How does a small protein hold on to a surface that is partly oily and partly polar? The site considered here, on a tRNA methyltransferase from Vulcanibacillus modesticaldus, mixes aromatic and aliphatic side chains with amides and positive charges. A binder has to cover the former without depriving the latter of hydrogen bonds. The structures and binding effects that follow were all inferred by computation, and none was observed in an experiment.

Target sequence: MNSKLNPITRKFVNQRINTITPAELINLANQYHIPLSIEEAVNIIRILRKEKINIANKHQIMRLIKKIEKVVPPKTFKKIINLLKQF

Starting minibinder, 92 residues: SPGPRALLRFFFHLLGPMPPDPANRRRFLAFLRAEARTDPRARRLLRAVERMERPGNRQSPPERYRAARRAAGMSDDEFERFLERLYVRAFG

In silico complex, binder last:
């Protein structure tokens, strides 16, 4: 998945993921029909801010996904996983 | 397969049409101005970006991406490729 992005795109994606706010996450998620409450978005961002994220780091991403599962409803998590499978 | 392209479109919805930091935004604008001399699509994109960067613009990154795509007169598939190539050329 992540190896399919050119290095330039990957750099900017990493920058954005490491700076995205809860409000921006809600807006992005709505674009993909994944409505998030403000509490859910805040909790996801807290998880993402505990370490510097590199989308090429498969083990890091898998670990973060498992933490996100614990802070969103199961239906929402299924939608997130379905979206991520497209990549 | 749409896999890499789906991720690229998601990336541009996350980012909008412009790089996230001031230095790379300036570099991209300089490159885009040079491209606009000979490429009408780059010229239309430049005009849209200049409007978006005015103070008081409240558009989100997905709204900015869509506005830029419309200004360039391209389909989603055409525009994501166009924008990716501009990035690779400007920063590669």
């Amino acid at each position: 998945m992540n190896s399919k992005l050119n290095p330039i795109t990957r750099k900017f994606v990493n920058q954005r993921i490491n700076t995205i706010t809860p409000a921006e996450l809600i807006n992005l998620a709505n674009q993909y029909h994944i409505p998030l409450s403000i509490e859910e978005a805040v909790n996801i961002i807290r998880i993402l801010r505990k370490e510097k994220i590199n989308i090429a780091n498969k083990h890091q991403i898998m670990r973060l996904i498992k933490k996100i599962e614990k802070v969103v409803p199961p239906k929402t998590f299924k939608k997130i996983i379905n979206l991520l499978k497209q990549f | 397969s749409p896999g890499p392209r789906a991720l690229l479109r998601f990336f541009f919805h996350l980012l909008g049409p412009m790089p996230p930091d001031p230095a790379n935004r300036r570099r991209f604008l300089a490159f885009l101005r040079a491209e606009a001399r000979t490429d009408p699509r780059a010229r239309r994109l430049l005009r849209a970006v200049e409007r978006m960067e005015r103070p008081g613009n409240r558009q989100s990154p997905p709204e900015r991406y869509r506005a830029a795509r419309r200004a360039a007169g391209m389909s989603d598939d055409e525009f994501e490729r166009f924008l990716e190539r501009l990035y690779v050329r400007a920063f590669g």

At the outset, the binder's first helix lay across target V13, R16, L28, Y32 and F87. The following loop and helices 2 and 5 gathered around target F12. Each variant was compared with the parent sequence, meaning the best design up to that point, and substitutions always refer to the binder.

## Variant 1: positions 11, 14 and 74

F11->H, L14->V and M74->L together gave a predicted loss of affinity. In helix 1, H11 kept the phenylalanine's contact with target V13 and added T9. The shorter V14 held target R16 and L28 but no longer reached I17 or I20, while loop position 74 stayed outside the interface. Helix 5 also lost its links to target N6 and I8. Poorer hydrophobic coverage is a plausible cause, although no substitution was isolated.

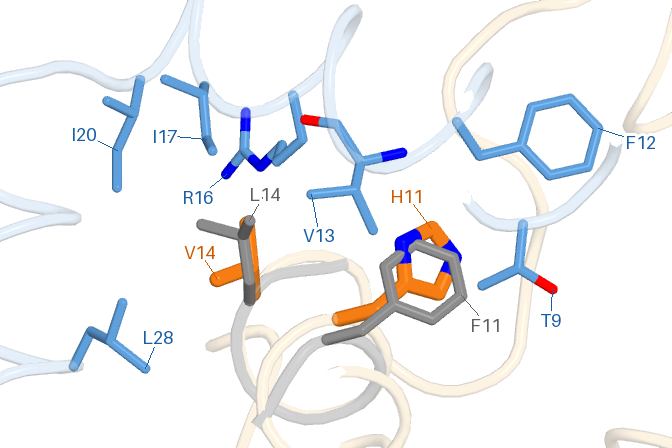
F11->H and L14->V near target V13, R16, I17, I20 and L28, with old side chains gray, new ones orange and target residues blue. In every panel, a dashed line is a polar contact in that particular model; some don't hold up in repeat predictions, and the text doesn't count them.

## Variant 2: position 13

H13->R was predicted to impair binding. The helix 1 histidine had formed a hydrogen bond with target Y32, and with arginine the binder could not be placed reliably. Perhaps a long, flexible cation is a poor replacement for a compact ring that can both donate and accept hydrogen bonds.

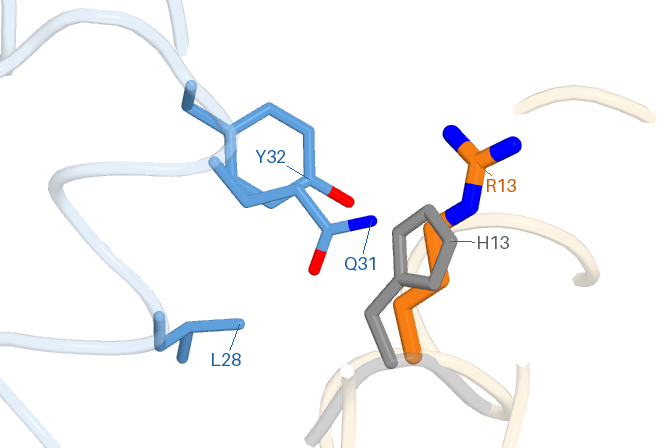
H13->R beside target L28, Q31 and Y32.

## Variant 3: positions 9, 11 and 84

With R9->K, F11->Y and E84->R, the binder was far less likely to bind, by the model. Previously R9 had grazed target Y32, F11 had rested against V13, and E84 in helix 5 had hydrogen-bonded to N6. No dependable arrangement emerged afterward. An added hydroxyl at a nonpolar contact and a charge reversal are both reasonable suspects.

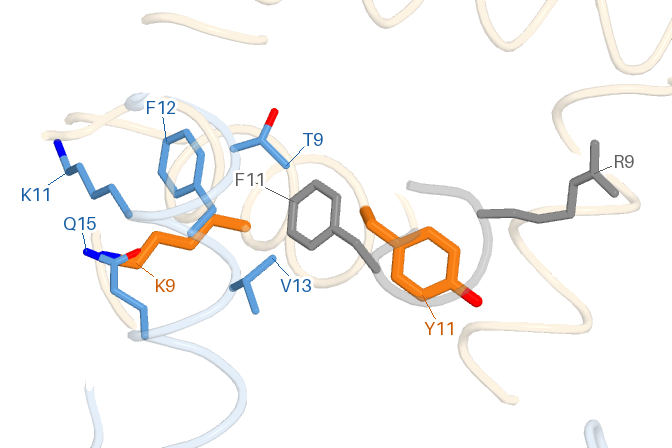
F11->Y and R9->K near target T9, F12 and V13, with the variant laid onto the earlier design's pose.

## Variant 4: positions 14, 60 and 84

L14->F, S60->G and E84->R were expected to reduce affinity. The binder shifted, and F14 kept the leucine's neighbors but lost the backbone hydrogen bond to target R16. Glycine removed the loop's hydrogen bond to target N27, R84 only brushed N6, and binder V88 left target I8. Preserving the greasy contacts at 14 apparently could not make up for these losses.

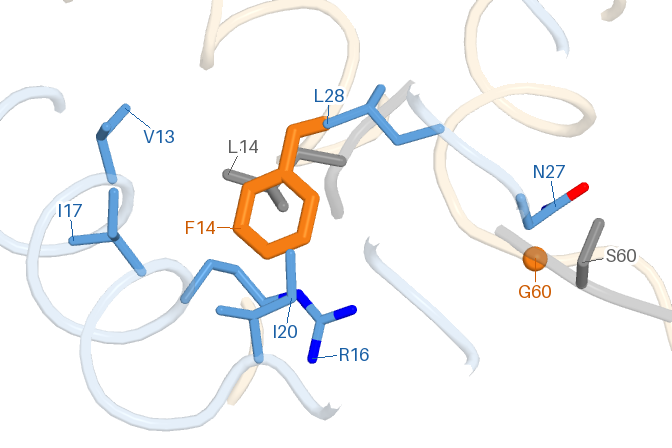
L14->F and S60->G with target R16, I17, I20, N27 and L28.

## Variant 5: positions 6, 14 and 21

A6->V, L14->K and D21->I brought a large predicted loss, and the binder's placement became uncertain. A6 had touched target F87, while D21 in the loop had only skimmed F12 and Q15. The lysine seems the likeliest problem, since it put a positive charge where leucine had met target I17, I20, L28 and the positively charged R16.

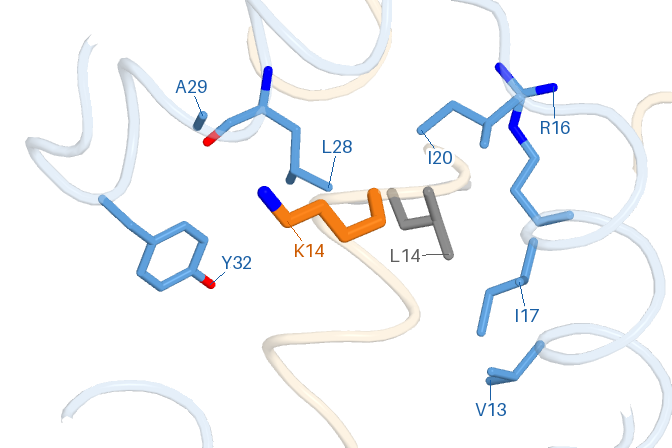
L14->K among target R16, I17, I20 and L28, with the variant laid onto the earlier design's pose.

## Variant 6: position 24

N24->F was predicted to impair binding severely. The asparagine in helix 2 had sat against target F12, and its replacement left no trustworthy pose. One might expect two aromatic rings to get along, but binder P19, P20, Y87 and F91 already surrounded F12. There may have been no room for another ring.

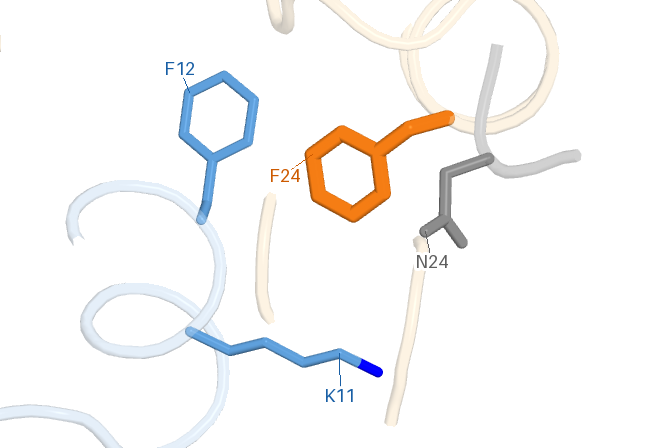
N24->F next to target K11 and F12.

## Variant 7: positions 3, 24 and 84

G3->E, N24->D and E84->Q yielded a predicted gain and became the parent sequence. E3, in the opening loop, had no lasting partner, and D24 stayed against target F12. Q84 bonded to both the side chain and backbone of target N6 and touched L5 and T9. Unlike glutamate, its amide can donate as well as accept, which may suit this spot.

The binder also moved. Its P2 reached target I65, I81 and L84, while its L7 left target F87, and F10 and H13 let go of target Y32. The gain belongs to the combination.

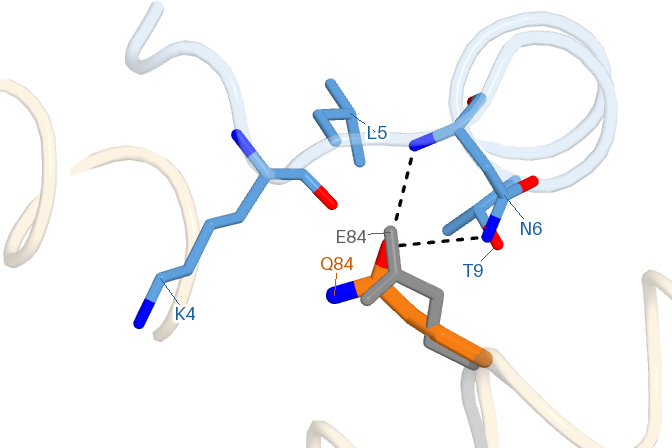
E84->Q with target L5, N6 and T9, the old binder laid onto the new pose.

## Variant 8: positions 9, 11 and 15

Affinity was expected to fall sharply with R9->M, F11->R and L15->F, all in helix 1. In the parent sequence, R9 bonded to the backbone of target F87, F11 met V13 and I55, and L15 met F12 and V13. The variant had no credible placement. Methionine cannot make that side-chain bond, and arginine at 11 would face nonpolar residues, so either could have contributed.

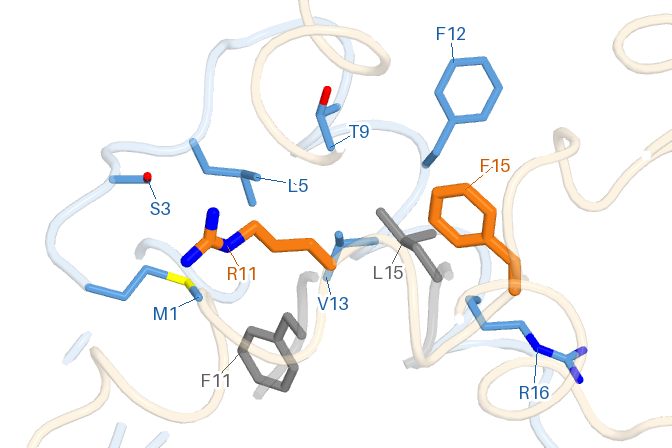
F11->R and L15->F near target L5, T9, F12, V13 and R16.

## Variant 9: positions 4, 6 and 84

P4->D, A6->R and Q84->L made binding less likely, by the model. In a shifted pose, position 4 traded target K58 for S3, and R6 bonded to the backbone of target F87. Binder L84 still touched target N6, but without glutamine's hydrogen bonds, and P2 left its hydrophobic patch. New contacts from binder F11 and P62 apparently did not compensate.

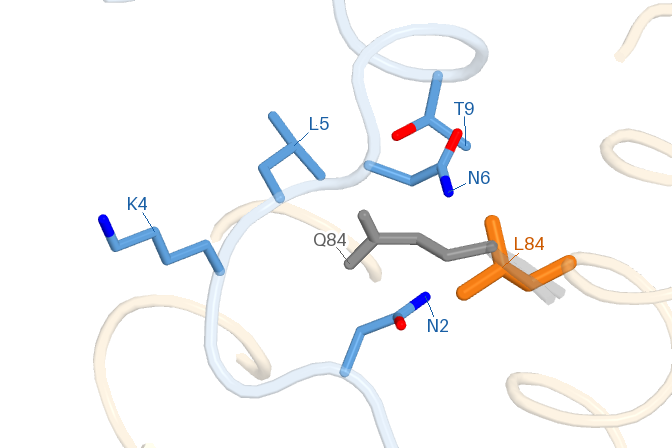
Q84->L beside target L5, N6 and T9.

## Variant 10: position 84

Q84->R on its own produced a predicted loss. Arginine made only glancing contact with target N6, giving up glutamine's hydrogen bonds. The binder shifted, recovering earlier contacts with target Y32 and F87 but losing those of P2. This supports a specific role for the amide, and suggests that R84 may have hurt variants 3 and 4 too.

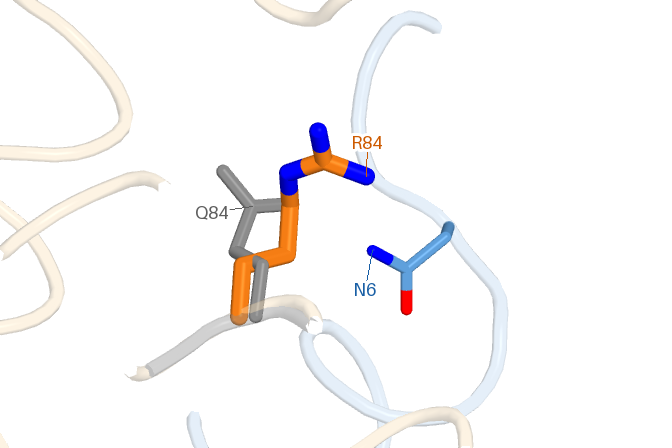
Q84->R with target N6, the old binder laid onto the new pose.

## Variant 11: position 10

F10->L was predicted to improve binding and was carried forward. The phenylalanine in helix 1 had contacted target L28, L83, L84 and F87. Leucine kept L28 and L83 and added Y32, including a hydrogen bond from the binder's backbone. As the pose adjusted, binder H13 regained its bond to Y32, F11 reached target L5 and P62 reached Q31, although P2 lost its patch. A smaller hydrophobe may have let the helix settle more comfortably.

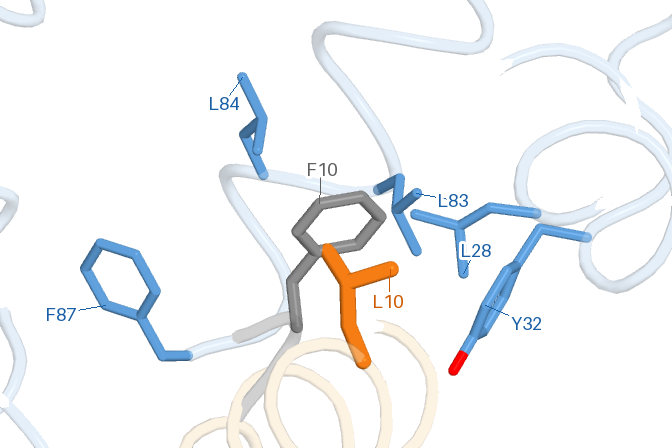
F10->L among target L28, Y32, L83, L84 and F87.

## Variant 12: positions 15, 37 and 88

L15->S, R37->P and V88->E were expected to enhance affinity, giving a new parent sequence. Position 15 exchanged nonpolar contact with target F12 for a hydrogen bond to R16, a natural partner for a hydroxyl. Loop position 37 remained clear of the target, and position 88 in helix 5 stayed against N6. The binder shifted so that P2 met target I61, I65 and L84, while L10 lost its backbone bond to Y32 and F11 left L5 and I55. The serine offers an appealing explanation, but it was not tested alone.

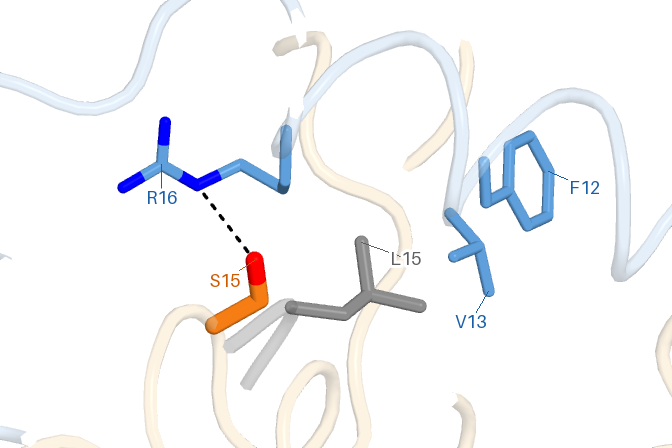
L15->S with target F12, V13 and R16.

## Variant 13: positions 6, 19 and 24

A steep predicted loss followed A6->I, P19->Y and D24->K. A6 had lain against target L84, and both P19 and D24 against target F12. All the replacements were larger, and the model could not settle on a complex. Crowding around F12 would fit with variant 6, though losing the loop's proline could also matter.

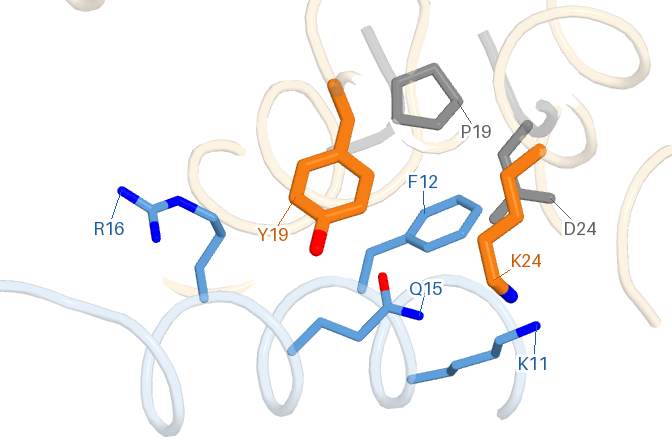
P19->Y and D24->K near target K11, F12, Q15 and R16, with the variant laid onto the earlier design's pose.

## Variant 14: positions 62, 88 and 91

P62->F, E88->Q and F91->M left predicted affinity about the same, so the parent sequence stayed. Position 62 in helix 4 lost target Q31, Q88 remained against N6, and M91 in helix 5 kept I8 but not F12. Binder H13 gained target L28. These positions seem fairly tolerant, unless opposing effects canceled.

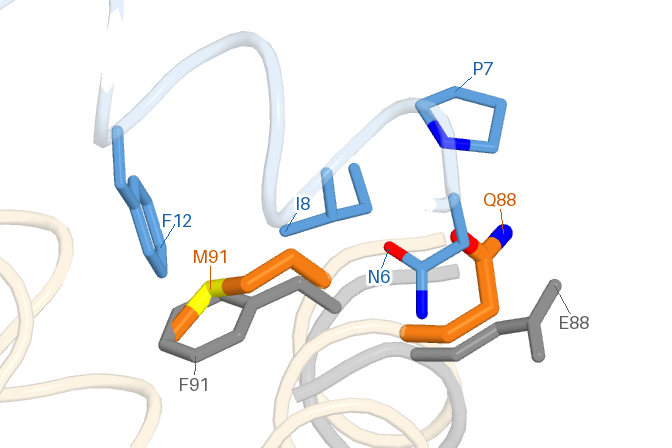
E88->Q and F91->M with target N6, I8 and F12.

## Variant 15: positions 10, 13 and 84

L10->Y, H13->N and Q84->H were expected to reduce affinity greatly, and no reliable pose remained. The substitutions put a large ring back beside target L28 and L83, replaced the histidine bonded to target Y32, and removed the glutamine at target N6. Single substitutions had shown each position to be sensitive, but their shares here cannot be separated.

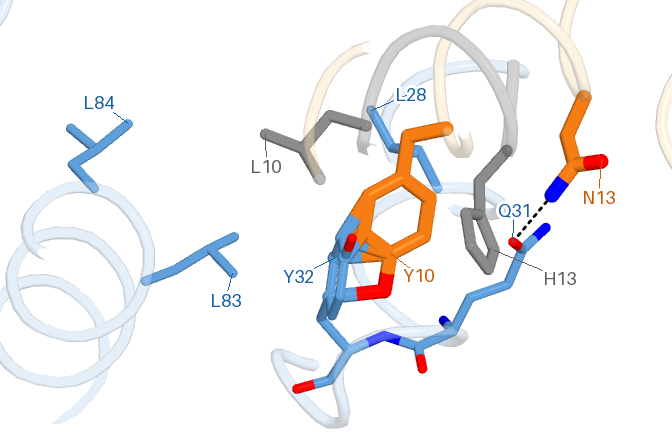
L10->Y and H13->N near target L28, Q31, Y32 and L83.

## Variant 16: positions 7, 88 and 91

L7->P, E88->A and F91->Y made the binder much less likely to bind, by the model. Position 7 lost target I55 and merely grazed N2, while A88 scarcely reached N6 and I8. Y91 preserved contact with target I8 and F12, but binder P2 left its patch. Proline lacks the backbone NH that a helix needs, so distortion of helix 1 is a plausible cause.

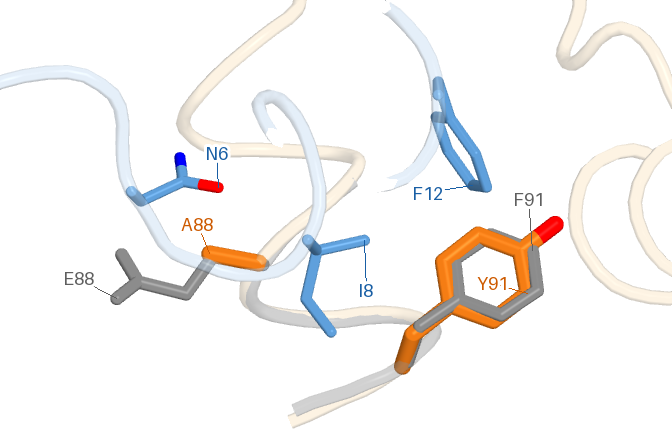
F91->Y and E88->A with target N6, I8 and F12.

## What the target asks for

The best design was variant 12, carrying G3->E, F10->L, L15->S, N24->D, R37->P, E84->Q and V88->E. It was predicted to bind far better than the starting design, with a confidently modelled interface.

Final sequence: SPEPRALLRLFFHLSGPMPPDPADRRRFLAFLRAEAPTDPRARRLLRAVERMERPGNRQSPPERYRAARRAAGMSDDEFERFLQRLYERAFG

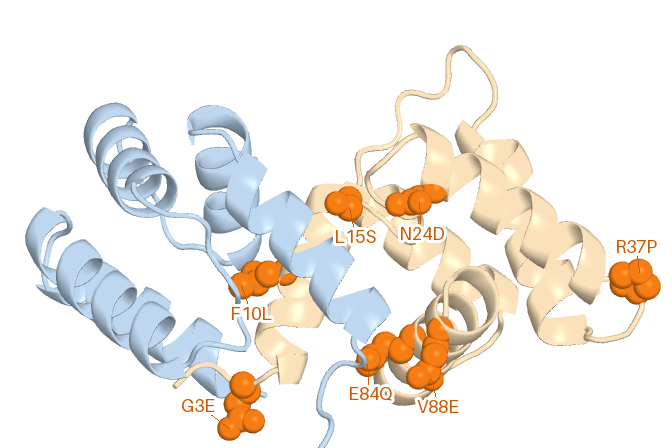
The whole final complex, with the target pale blue, the binder pale orange and side chains that differ from the start as orange spheres.

The predictions favor an intact first helix with a nonpolar face: leucine at 10 against target L28, Y32 and L83, phenylalanine at 11 against F12 and V13, and leucine at 14 near R16 and I20. Around target F12, they favor keeping binder P19, P20 and Y87, with a small polar residue at 24. Binder P2 covers target I61, I65 and L84, though one improved variant did without that contact.

Among polar residues, they favor histidine at 13 for target Y32, glutamine at 84 for target N6 and, less certainly, serine at 15 for target R16. Positions 62, 88 and 91 appear more forgiving.

The clearest things to avoid, according to the predictions, are arginine at 13 or 84 and a bulky ring at 24. Positive charge at 11 or 14 and proline at 7 also look unfavorable, although they were seen only alongside other substitutions.